The target is a bacterial tRNA-specific adenosine deaminase, an enzyme that converts adenosine to inosine in tRNA. The site covers a strand late in its sequence, the neighboring loops and parts of two helices, and the binder is a nanobody. All structures and binding effects here come from computation rather than measurement.

Target sequence: MTAAVDTDQDAHWMRQAIAAARDAEARGEIPVGTCIVSGDTLLAVAGNRTRTDIDPTAHAEMVALREAAHKIGNYRLPHVVVYSTIEPCAMCAGGLVQARVRRLVYGAPDERAGAVESRFRICDTDFLNHRIIVTAGVLEEDCRKLMQQFFRERRGADERMKAEG

Starting nanobody: EVQLVESGGGLVQPGGSLRLSCAASGFTVSDYSFGWFRQAPGQEREFVAAILIGDDLTDYSDSAEGRFTISRDNAKNTVYLQMNSLKPEDTGVYFCARFEGRTLTLRKAVWGQGTQVTVSS

This is the structural model for those sequences.
């Protein structure tokens, strides 16, 4: 039994974000998950909670960011790495910049609303006071399949309703 | 042909030093971002260090911080990883990767073939 624990293993932490995304889906949420680490310490793990909390801002990244900040006791998190299963939207990317996050790792791009690379570059702009170093594509296929399967099921249900109506 | 060739690996005792080189051909290193990644047997490839196009902003994994230094030499068209205070857990194959832009998009990376680093007591 290998116990090769390494704080630098991006895939290891992304798998925890994926597990949170699956938990969120089981609760009826969009399957997005985030975990936040400092060194080898897991500070927060969260899935999307917009429906659960009736809160339009309760994306996985925002939920996890608030939990990590409370655990550390600081609204700035300059030594953390954030792992998210999908490219953050504009709100979440802005939140990561406000928190002074050191590094962001995401799995799948969000071509429609992603604000890190796809539609904007919020985490790496000279108009703001902080830049985040970004790695994209860790376990990308697994992360992409979560979102694709979710939307495929919704499209299938819609087509069945139309055909029956 | 775009190519990255890593060299400088070898067998070293704990506490020792190595300098890895990533010689680029077919493009100019100053036009790209670079990363070093490592892979231990039975493990996934993991981030070690990066240097970004534009301002040469650098970042390191927690295990590399304070011990390793990434740099580039544009005249030699080569990227380096200076590794000091080596530990057995640094053992693995070290890969150089080239990235377009300032995001390290793994599926778009150009990878070298790697160089073996072994730290043995």

Numbering is sequential along each chain, not by an antibody scheme. In the starting model, the nanobody's CDR3 pairs backbone to backbone with target V134 and A136, while CDR2 lies against target I133 and the framework reaches the target's first helix.

The first variant is L52W, at a CDR2 leucine that only grazes target I133. Predicted binding is greatly diminished. The variant cannot be placed reliably on the target, so its contacts are unknown, but the indole may be too bulky for the space.

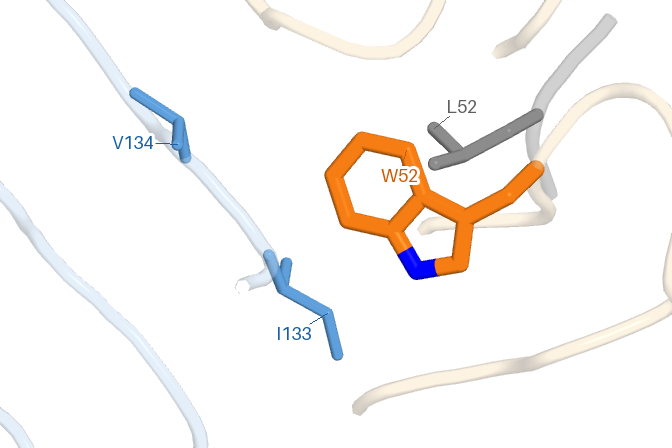
L52W near target I133 and V134, with the old side chain in gray, the new one in orange and target residues in blue. Dashes in these pictures mark polar contacts in a single prediction; some don't hold up in repeat predictions, and the text doesn't count them.

Next is I53K+T103V+T105N. In CDR2, I53 has no lasting contact. In CDR3, T103 hydrogen-bonds to target E117 and touches target V134, and T105 rests on target A136. Judged against the starting design, the modelled hold is firmer, and this becomes the best design so far. V103 lies against target E117 and V134, N105 takes over the hydrogen bond while still touching A136, and K53 finds no partner. The two CDR3 positions may now share packing and hydrogen bonding more comfortably, though no single substitution can be credited.

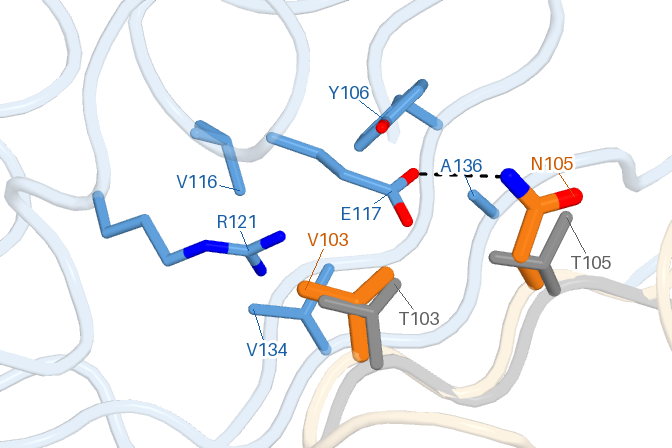
T103V and T105N among target residues including E117, V134 and A136.

N105H replaces the asparagine that now bonds to target E117 and touches A136. Applied to the best design so far, it is predicted to disfavor binding and is dropped. Histidine keeps those contacts, but the nanobody shifts, gaining salt bridges to target R131 and R102 while losing one to R15 and a hydrogen bond to Q9. The ring may force a poorer overall fit, although the local contacts do not explain the loss.

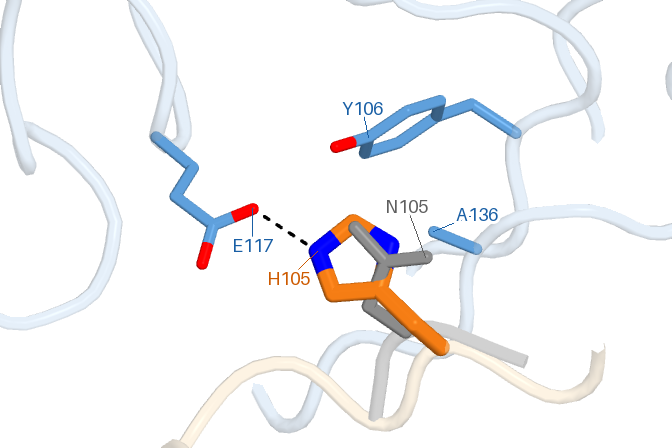
N105H beside target Y106, E117 and A136.

R102W changes a CDR3 arginine that forms a salt bridge with target D124 while sitting near the like-charged target R131. Computed binding falls sharply. Tryptophan lies against target R121 and D124, and binder D55 gains a salt bridge to target R131. These apparently cannot make up for the lost charge pair with the aspartate.

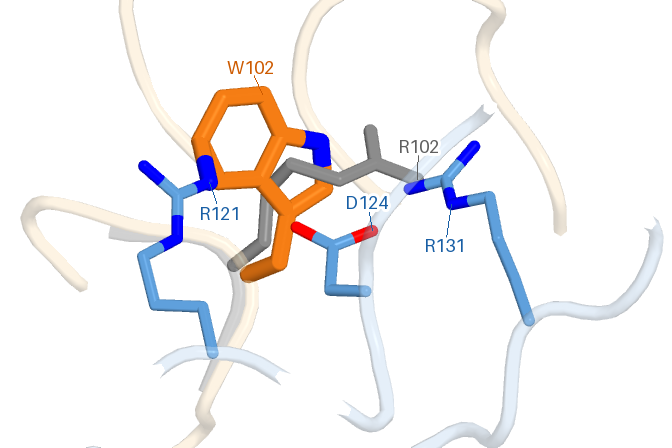
R102W with target R121, D124 and R131.

L104K alters a CDR3 residue that touches target T135 and makes backbone hydrogen bonds with V134 and A136 on either side of it. Against the best design so far, the predicted hold is far looser. The backbone bonds survive, but the lysine ends up close to target R103 and the nanobody shifts. Charge repulsion and lost nonpolar packing are the likely costs.

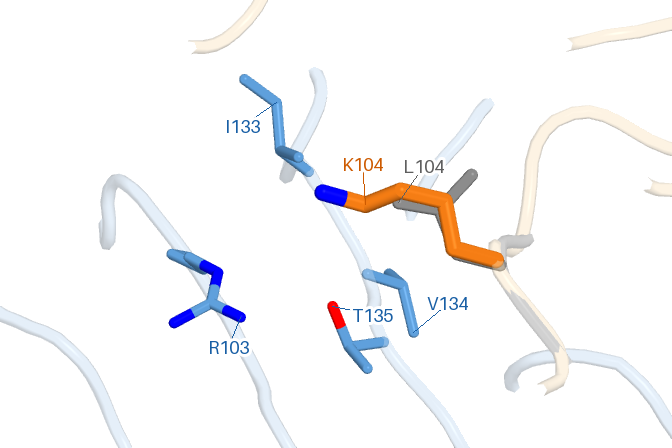
L104K next to target R103, I133, V134 and T135.

R102Q+L104G+N105S changes the residues that meet target D124, T135 and E117, respectively. The combination strongly disfavors binding in the model, and no trustworthy bound arrangement emerges. Glutamine cannot form the salt bridge, and glycine may loosen the paired strand, but this variant cannot apportion the damage.

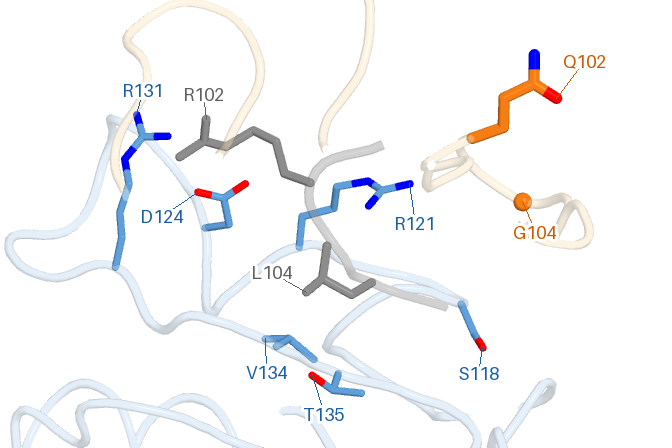
R102Q and L104G laid onto the earlier design's pose, near target D124, R131, V134 and T135.

In G54D+N105E+R107G, the CDR2 glycine has no steady partner, the asparagine bonds to target E117, and the CDR3 arginine pairs with target E140. Predicted binding is much diminished. The nanobody shifts, its D54 and G107 make no lasting contacts, and its E105 sits near the like-charged target E117. Repulsion, the lost salt bridge and a more flexible loop could each contribute.

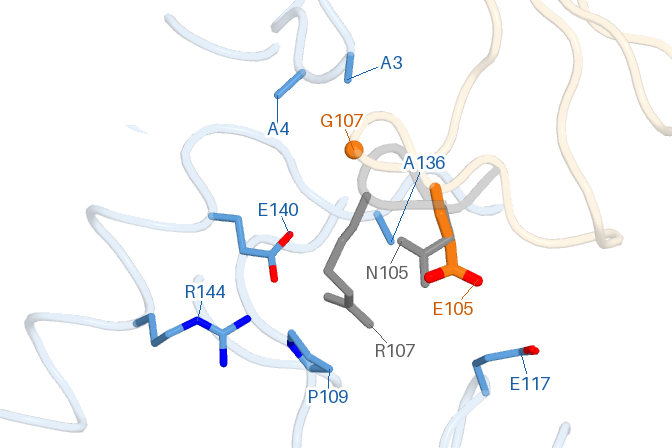
N105E and R107G with target residues including E117, A136, E140 and R144.

A109S changes a CDR3 alanine that has no regular contact with the target. The modelled hold is firmer, so it joins I53K+T103V+T105N in the best design so far. Serine makes no steady contact either, but the nanobody settles differently. Its framework E44 now lies against target T7, D8 and Q9, giving up a salt bridge to R15, and its E46 is no longer near the like-charged target D8. The benefit is presumably indirect.

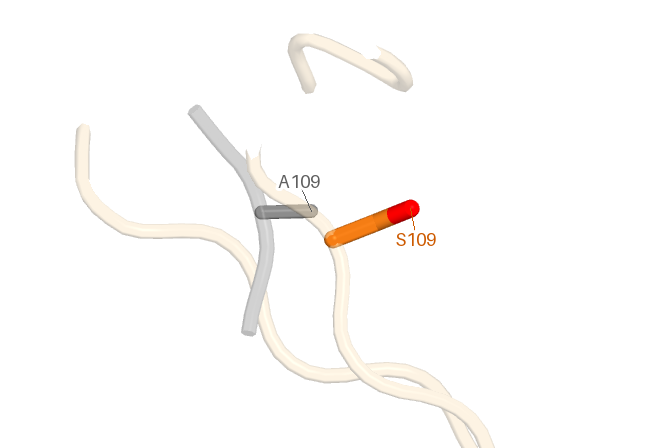
A109S, with no target residue close enough to be drawn.

R107N replaces the arginine that pairs with target E140 and now also sits near target R144. It is predicted to be about binding-neutral, and arginine stays. Asparagine hydrogen-bonds to target E140 and the backbone of G137. Those bonds, with relief from the nearby positive charge, plausibly offset the lost salt bridge.

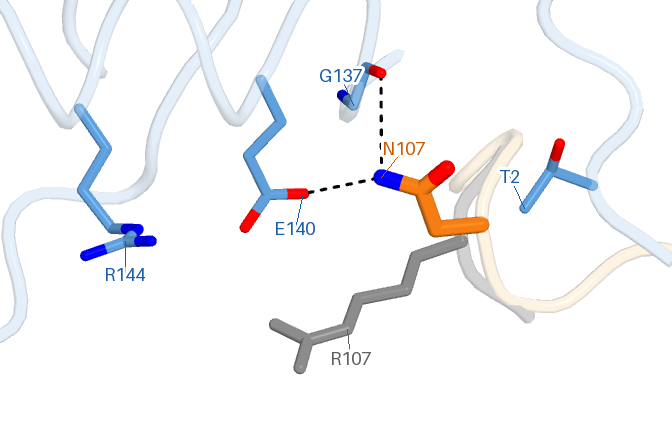
R107N with target T2, G137, E140 and R144.

L106D concerns a CDR3 leucine that nestles against target T135, G137 and V138, with its backbone bonded to A136. Computed binding is diminished. Aspartate keeps the backbone bond and the contact with target G137, but loses T135 and V138. A short carboxylate is probably a poor cover for this partly nonpolar surface.

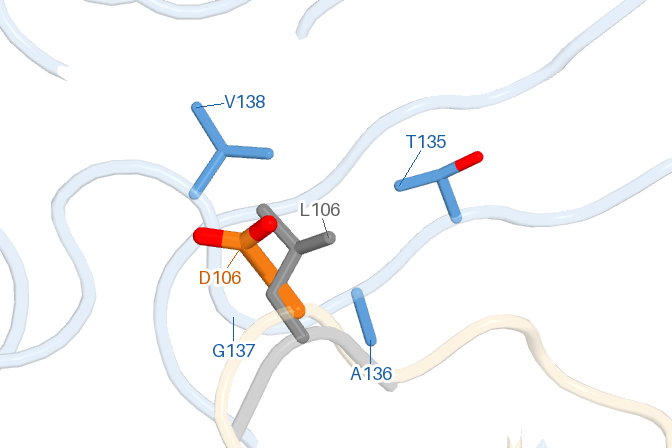
L106D against target T135, A136, G137 and V138.

R102E+L104Y+R107H changes the two arginines paired with target D124 and E140, plus the leucine whose backbone bonds to target V134 and A136. The expected hold is far looser than that of the best design so far, and the model finds no reliable placement. An acid facing target D124 is a reasonable suspect, though the effects cannot be separated.

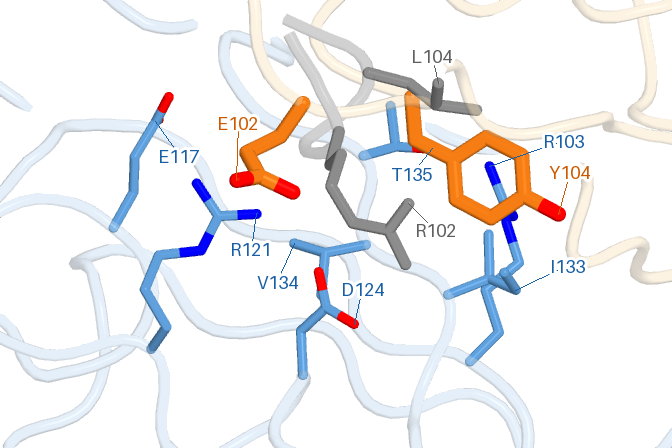
L104Y and R102E laid onto the earlier design's pose, near target R103, D124, V134 and T135.

R102Q, on its own this time, replaces the arginine paired with target D124. It is predicted to strongly disfavor binding. Glutamine still touches target D124 and hydrogen-bonds to target R121, but carries no charge. Since both an aromatic and a polar replacement fare badly alone, the salt bridge looks like the essential feature.

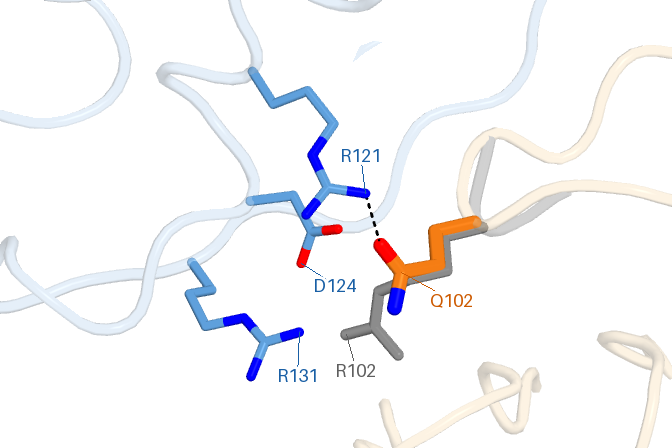
R102Q with target R121, D124 and R131.

L106K returns to the leucine lying on target T135, G137 and V138. Predicted binding is essentially unaffected, and leucine is retained. Lysine keeps the backbone bond and the contact with target T135, and reaches target D8 and D10 to form salt bridges, while binder R45 loses its own bridge to D8. Unlike aspartate, it has a long aliphatic stem and a charge suited to the nearby acids, which may be why it breaks even.

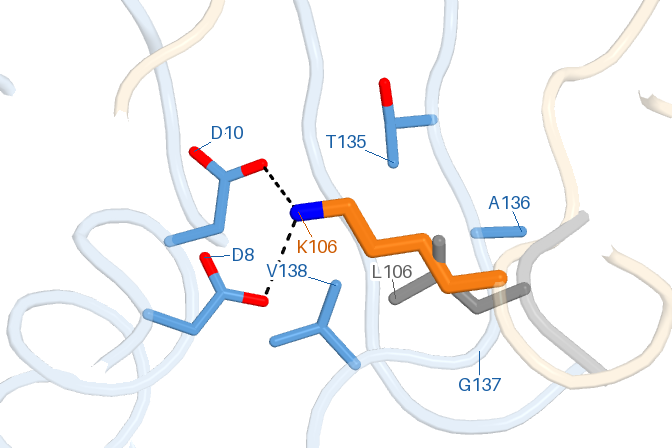
L106K with target residues including D8, D10, T135 and V138.

N105D changes an asparagine that, in the current pose, rests only on target A136. The modelled hold is neither firmer nor looser, so asparagine stays. Aspartate just brushes target A136 and G137. With the hydrogen bond to target E117 already absent, a side chain of similar size may have little to lose.

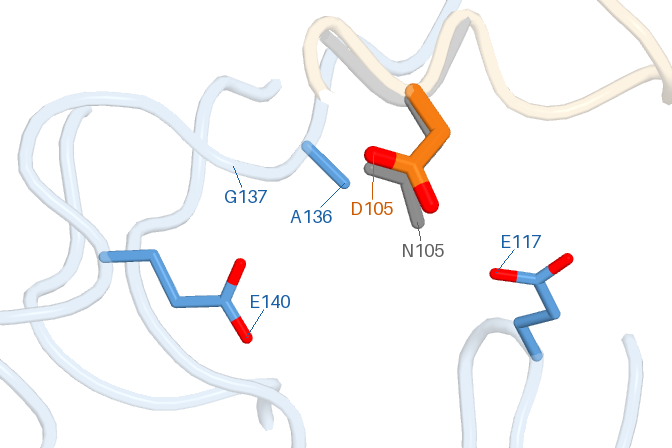
N105D near target E117, A136, G137 and E140.

L57F enlarges a CDR2 leucine that now leans on target R131. It favors binding in the prediction and is carried into the best design so far. Phenylalanine spans target R131 and I133, and binder F47 and A50 also close in on that isoleucine. The fuller hydrophobic cluster seems to outweigh binder D55 coming near the like-charged target D126.

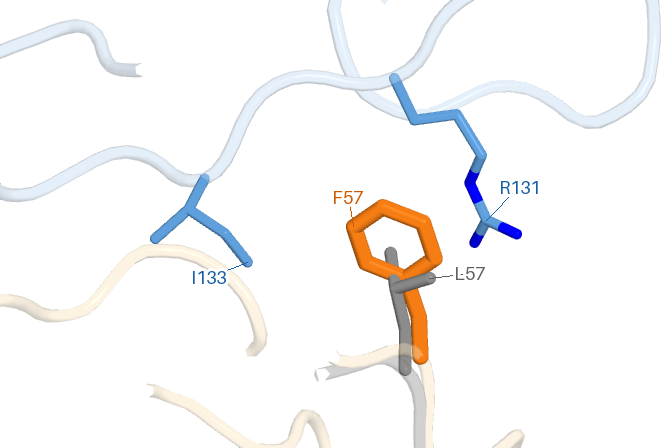
L57F with target R131 and I133.

D55E lengthens that CDR2 aspartate, which pairs with target R131 while lying near target D126. Computed binding is about unchanged, and aspartate is kept. Glutamate has the same salt bridge and the same acidic neighbor, so the extra methylene appears to leave the balance alone.

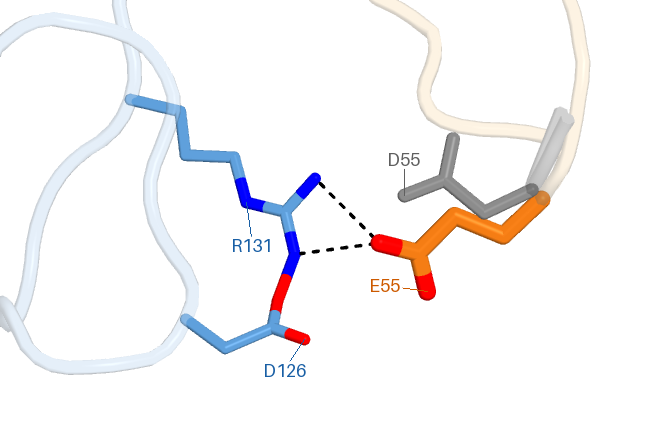
D55E with target D126 and R131.

The best design overall is I53K+L57F+T103V+T105N+A109S, which is predicted to bind far better than the start and has a confidently modelled interface.

Final nanobody: EVQLVESGGGLVQPGGSLRLSCAASGFTVSDYSFGWFRQAPGQEREFVAAILKGDDFTDYSDSAEGRFTISRDNAKNTVYLQMNSLKPEDTGVYFCARFEGRVLNLRKSVWGQGTQVTVSS

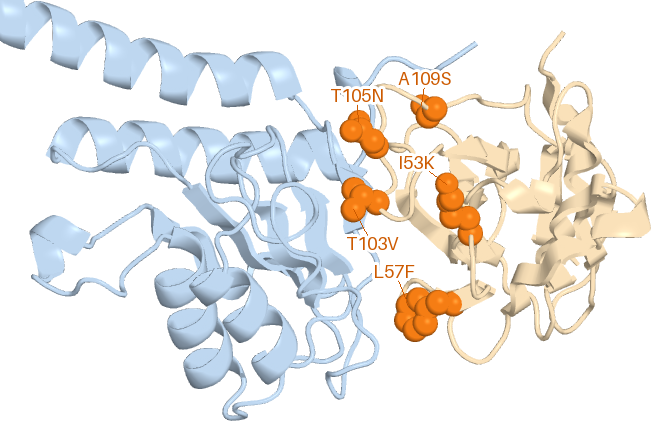
The whole final complex, with the target in pale blue, the nanobody in pale orange and side chains that differ from the start as orange spheres.

For this target, the predictions favor a CDR3 that pairs its backbone with target V134 and A136 through binder positions 104 and 106, with an arginine at binder 102 facing target D124. Leucine suits 104, while 106 accepts leucine or lysine. Valine at 103 and asparagine at 105 are favored as part of a set with K53, and there is room for aspartate at 105 or asparagine at 107.

Outside CDR3, the favored design surrounds target I133 with its F47, A50, L52 and F57, and either acid at binder 55 can pair with target R131. Binder D59, D62 and E65 gather around target R102, and binder residues 44 to 46 meet the start of the target's first helix, though none of these six was varied. Serine at binder 109 is preferred to alanine despite making no steady contact.

In the binder, the predictions argue against removing the positive charge at 102, or placing lysine at 104, aspartate at 106, histidine at 105 or tryptophan at 52.